The chemical problem at this site is that charged and greasy groups sit side by side. The target, a HicA family toxin from a type II toxin-antitoxin system of the Terrabacteria group, presents arginines next to an exposed strand edge and hydrophobic side chains, and a nanobody has to accommodate them all.

Target sequence: MLRARDADRALVGKLGFEKTESHHHVYRLWLQGTLVARTFVSHGERGLSPYHIAQMARQMHLSAQEFTAAVRCPLTRQQYLELLQERIPNLEIGEE

Starting nanobody: EVQLVESGGGLVQAGGSLRLSCVASGIVLIGFRMAWYRQPPGNERDWVATIEDGSTEYADSVKGRFTVSRDNAKNTLYLQMNSLEPEDTATYYCWDGMDEIWGQGTLVTVSS

Numbering is sequential along each chain and follows no antibody scheme. The structures and binding effects are all model predictions, so experiments could tell a different story.

At the start, the binder's CDR1 pairs its backbone with target Leu35, CDR2 reaches target Arg58, and CDR3 meets target Arg28 and Arg38. Each mutant is made from, and compared with, the best design so far, which I call the parent sequence. Changed residues always belong to the binder.

The first mutant has tyrosine in place of Ile27 and glutamate in place of Asp96, and it underperforms in silico. In the parent, Ile27 rests against target Leu35 and Asp96 forms a salt bridge with target Arg38. The mutant has no reliable docked arrangement, and either the bulky ring or the longer acid could be responsible.

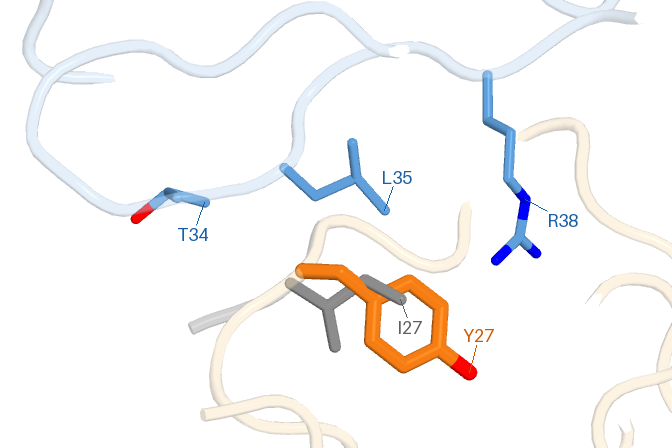
Tyrosine in place of Ile27 near target Thr34, Leu35 and Arg38, with the old side chain gray, the new one orange and target residues blue. Only one of the repeated predictions is pictured each time, with dashes for its possible hydrogen bonds; the text counts only contacts that most of the models share.

Methionine in place of Ile30, with serine in place of Asp96, is predicted to be tolerated, though without a gain that would replace the parent. Met30 keeps the contact with target Ile88 and adds Arg87, while Ser96 gives up the salt bridge, and the packing of binder Phe32 and Met98 shifts. That bridge seems dispensable here, although a gain at one position could mask a loss at the other.

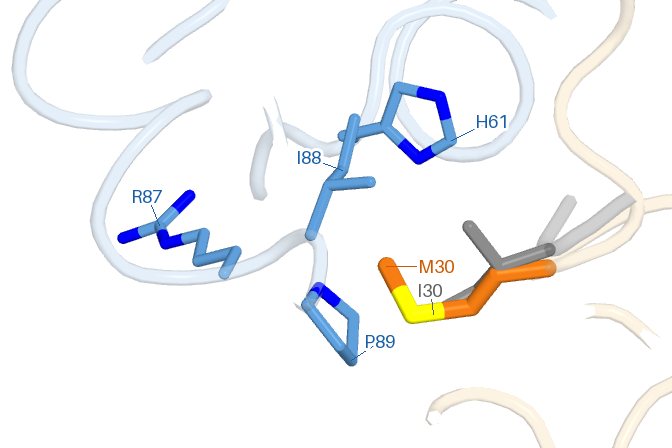
Methionine in place of Ile30, with target His61, Arg87, Ile88 and Pro89.

With tyrosine in place of Asp99, the predicted effect is strongly negative. The aspartate bridges target Arg28 and Arg38, and without it the binder finds no dependable placement. A neutral ring presumably cannot stand in for a carboxylate between positive charges.

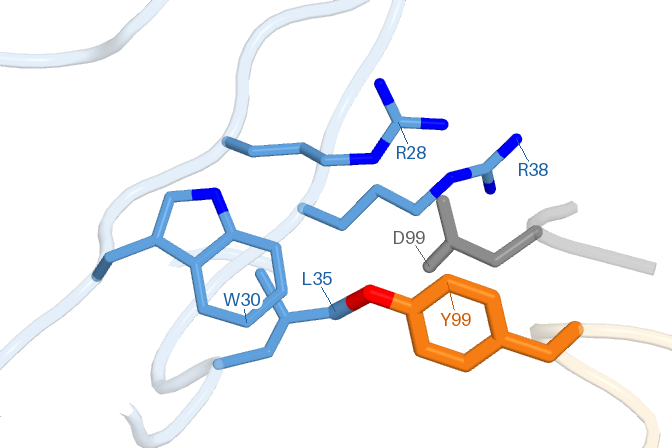
Tyrosine in place of Asp99, with target Arg28, Trp30, Leu35 and Arg38.

Tryptophan in place of Arg33 is predicted to be very damaging. The arginine only grazes target Arg38, so lost contacts do not explain why the docking becomes uncertain. The large indole may disturb the neighbouring loops.

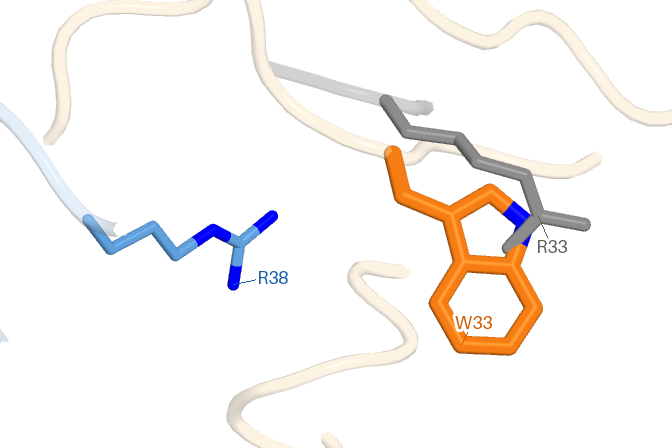
Tryptophan in place of Arg33, with target Arg38.

A mutant with methionine in place of Gly26 and glutamate in place of Phe32 is expected to be a weaker binder. Gly26 makes a backbone hydrogen bond with target Leu35, and Phe32 lies along the target strand from Leu35 to Arg38. No convincing complex emerges. Putting a charge against that partly greasy stretch could be costly, but the changes are not separated.

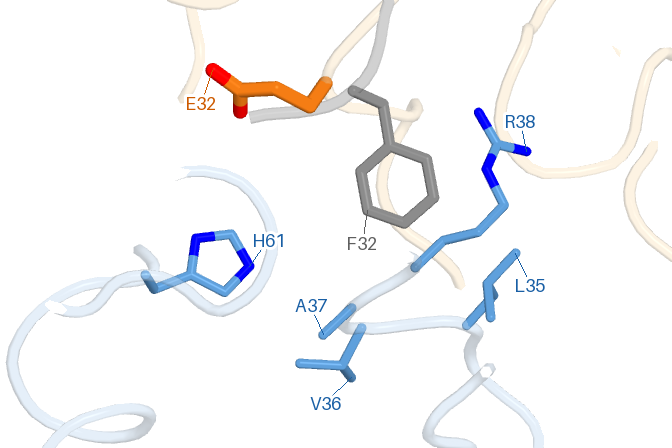
Glutamate in place of Phe32, laid onto the parent's pose, with target Leu35, Val36, Ala37, Arg38 and His61.

Phenylalanine in place of both Met98 and Asp99 underperforms badly in silico. Met98 sits against target Arg38 and Phe40, and Asp99 supplies the neighbouring salt bridges. The mutant cannot be placed with confidence. Losing the acid may be explanation enough, so this says little about position 98.

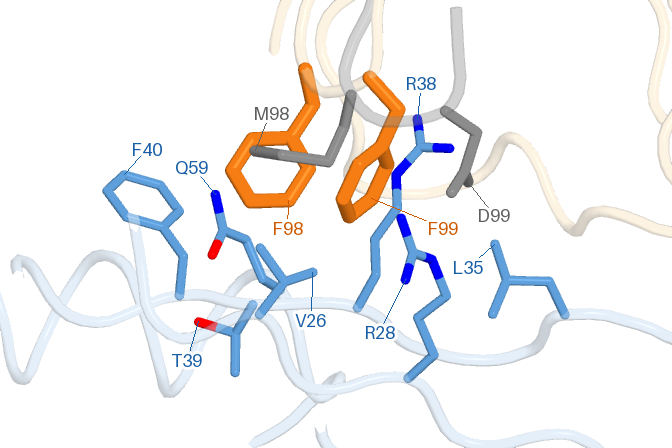
Phenylalanine in place of Met98 and Asp99, with target Val26, Arg28, Arg38 and Phe40.

For histidine in place of Gly26, the predicted effect is neutral, and the parent is retained. The hydrogen bond to target Leu35 survives, which makes sense for a bond that uses only main-chain atoms.

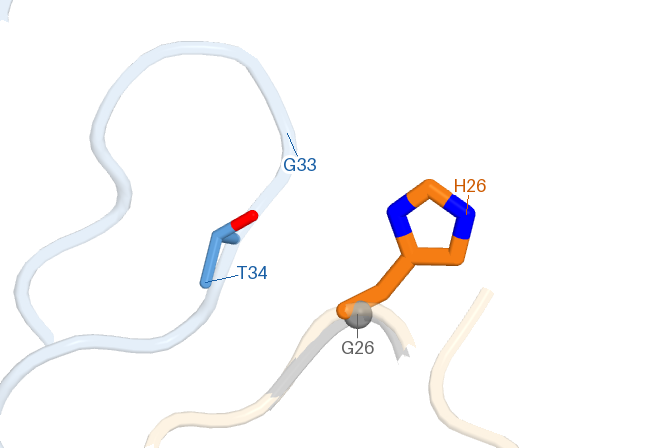
Histidine in place of Gly26, with target Gly33 and Thr34.

Combining histidine in place of Phe32 with arginine in place of both Asp96 and Met98 is predicted to be highly damaging. All of the original residues touch target Arg38, and the mutant has no well-defined binding position. Bringing positive charges up to an arginine probably causes repulsion.

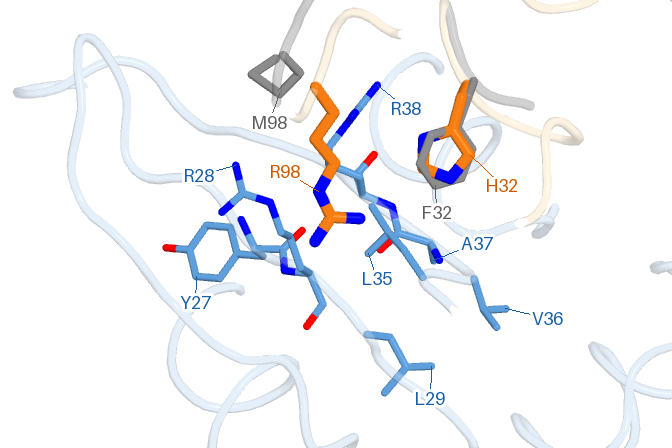
Histidine in place of Phe32 and arginine in place of Met98, laid onto the parent's pose, with target Arg28, Leu35, Val36 and Arg38.

Lysine in place of Gly26, tyrosine in place of Asp96 and asparagine in place of Asp99 give what is expected to be a much weaker binder. The parent's backbone bond at 26 and salt bridges at 96 and 99 give way to an unresolved interface. Removing the acids that face target Arg28 and Arg38 is the likeliest cause.

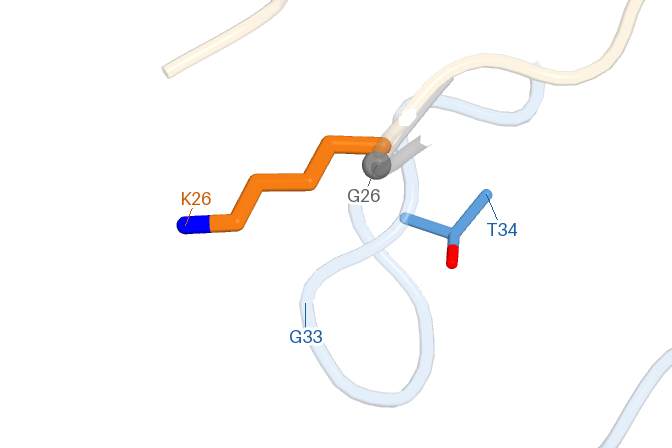
Lysine in place of Gly26, with target Gly33 and Thr34.

Glutamate in place of Asp99 outperforms the parent in silico. It keeps the salt bridges to target Arg28 and Arg38, and now also lies against those side chains and Leu35. The extra methylene seems to add packing while preserving the charge. This mutant becomes the parent sequence.

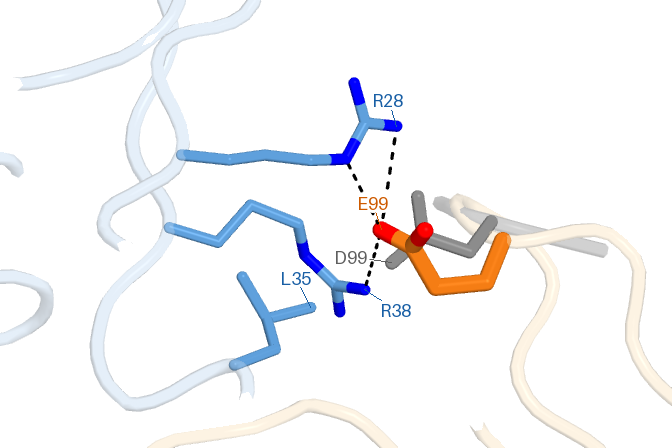
Glutamate in place of Asp99, with target Arg28, Leu35 and Arg38.

With tryptophan in place of Asp96, aspartate in place of Met98 and tyrosine in place of Glu99, the predicted effect is strongly negative. The acids that paired with the target's arginines are gone, as is the methionine that touched target Val26, Arg38 and Phe40, and no credible pose remains. An acid at 98 apparently cannot make up for this.

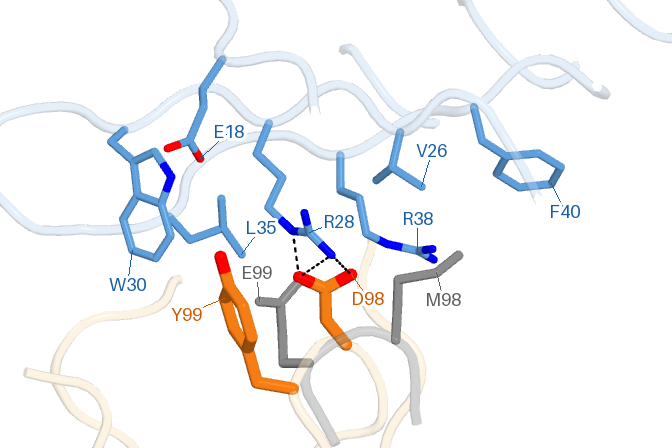
Aspartate in place of Met98 and tyrosine in place of Glu99, with target Val26, Arg28, Arg38 and Phe40.

Glutamate in place of Ile30, leucine in place of Met34 and aspartate in place of Glu99 together underperform by a wide margin in silico, and the docking is unreliable. Aspartate at 99 supported a complex earlier, so suspicion falls on the others. Glu30 would put a charge against target Ile88, while Met34 has no lasting target contact and could matter only indirectly.

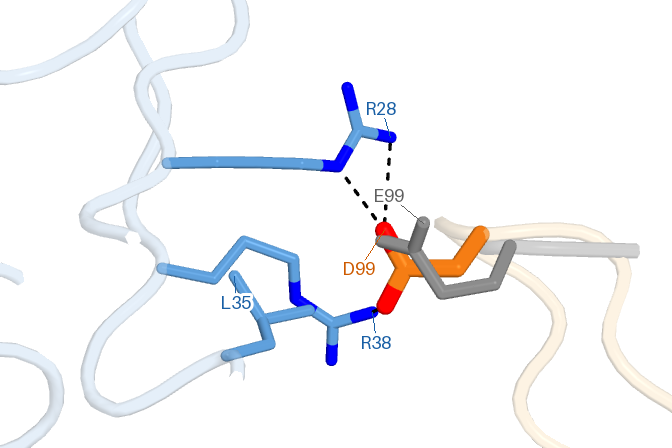
Aspartate in place of Glu99, with target Arg28, Leu35 and Arg38.

Methionine in place of Ile30, with aspartate in place of Gly54, is predicted to be advantageous, and both changes enter the parent sequence. Met30 touches target His61 as well as Ile88, while position 54 makes no persistent contact before or after. The flexible methionine may fit better, or the added acid may suit a basic surface at a distance, so neither can take sole credit.

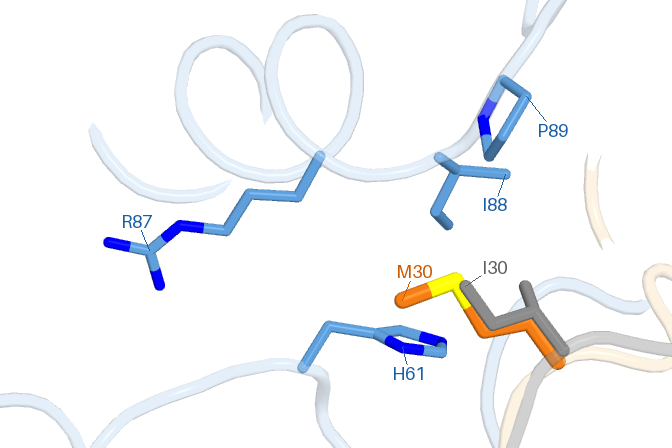
Methionine in place of Ile30, with target His61, Arg87, Ile88 and Pro89.

Leucine in place of Gly31 is expected to give a far weaker binder. The glycine only brushes target Gln59, yet the mutant has no trustworthy pose. The old contact does not account for this, though a branched, greasy side chain may fit poorly here.

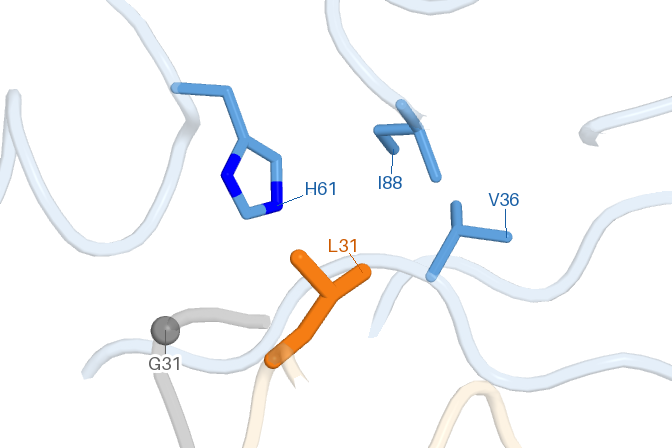
Leucine in place of Gly31, with target Val36, His61 and Ile88.

For isoleucine in place of both Val28 and Met30, the predicted effect is negative. Ile28 keeps the backbone bond to target Leu35 and the packing on Val36 and Ile88, and adds Thr34. Ile30 touches target His61 and Ile88 just as methionine does. The contacts offer no explanation, and a longer list of neighbours need not mean a better fit.

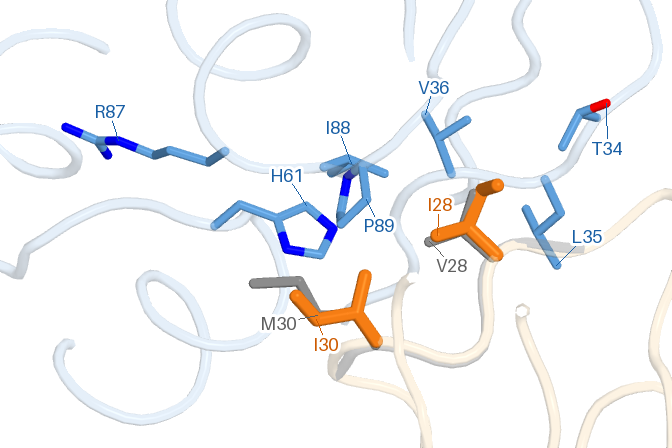
Isoleucine in place of Val28 and Met30, with target Thr34, Leu35, Val36, His61 and Ile88.

A mutant with asparagine in place of both Gly31 and Phe32, plus phenylalanine in place of Met98, outperforms the parent in silico and replaces it. Asn31 now rests on target Arg58 and hydrogen bonds to His61. Asn32 trades broad packing along the strand for a hydrogen bond to target Arg38, which it still touches. Phe98 extends the methionine's contacts with target Arg38 and Phe40 to Val26 and Thr39. Small amides plausibly suit these polar partners, and a ring the flatter patch beside them, but the gain belongs to the set.

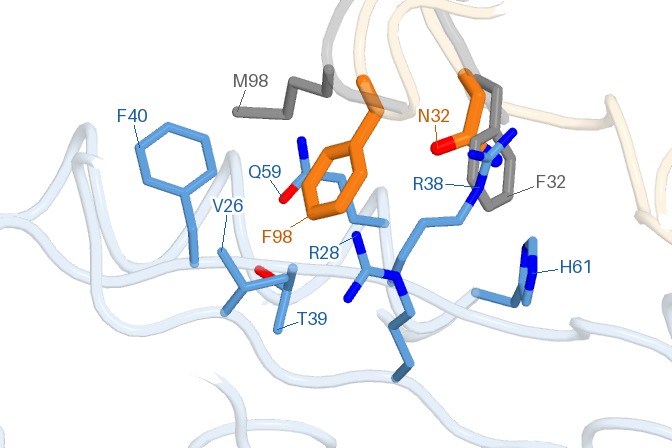
Phenylalanine in place of Met98 and asparagine in place of Phe32, with the old binder laid onto the new pose and target Val26, Arg38, Thr39, Phe40 and His61 drawn.

Glutamine in place of Glu99 is predicted to be severely damaging. It still touches target Leu35 and hydrogen bonds to Arg28, but the salt bridges to Arg28 and Arg38 disappear. Since these side chains are almost the same size, this is good evidence that the charge itself matters.

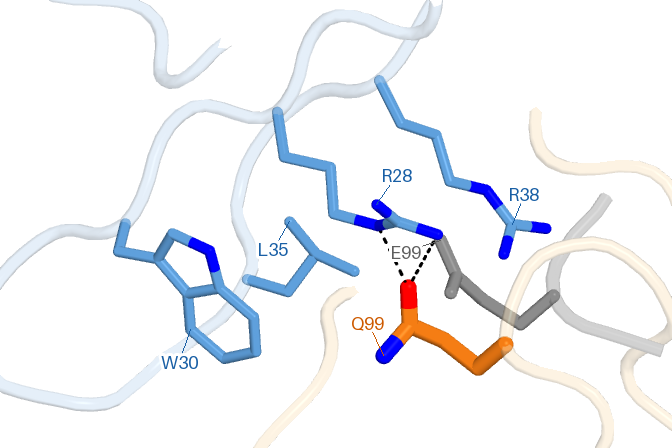
Glutamine in place of Glu99, with target Arg28, Trp30, Leu35 and Arg38.

The best design overall carries Met30, Asn31, Asn32, Asp54, Phe98 and Glu99. It has a confidently modelled interface and is expected to be a much stronger binder than the starting nanobody.

Final sequence: EVQLVESGGGLVQAGGSLRLSCVASGIVLMNNRMAWYRQPPGNERDWVATIEDDSTEYADSVKGRFTVSRDNAKNTLYLQMNSLEPEDTATYYCWDGFEEIWGQGTLVTVSS

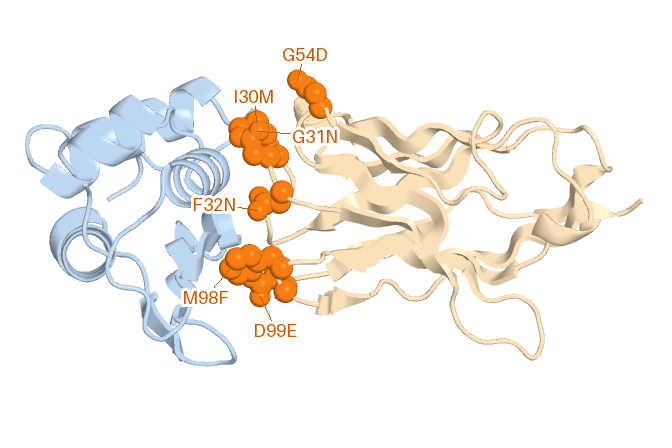
The final complex, with the target pale blue, the binder pale orange and side chains that differ from the start as orange spheres.

Against this target, the predictions most clearly favor an acid at binder position 99, preferably glutamate, between target Arg28 and Arg38. Binder Asp96 also pairs with Arg38 but looks less essential, and binder Glu52 and Asp53 pair with target Arg58. In CDR1, they favor backbone pairing from positions 26 and 28 to target Leu35, with Ile27, Val28 and Met30 covering the hydrophobic surface around target Leu35, Val36 and Ile88. As a set, they favor asparagines at 31 and 32 for target His61 and Arg38, and phenylalanine at 98 for target Val26 and Phe40.

The predictions argue against neutralizing position 99, or putting leucine at 31 or tryptophan at 33. Less certainly, since these changes came in combinations, they also disfavor positive charges facing target Arg38 and acids at 30, 32 or 98.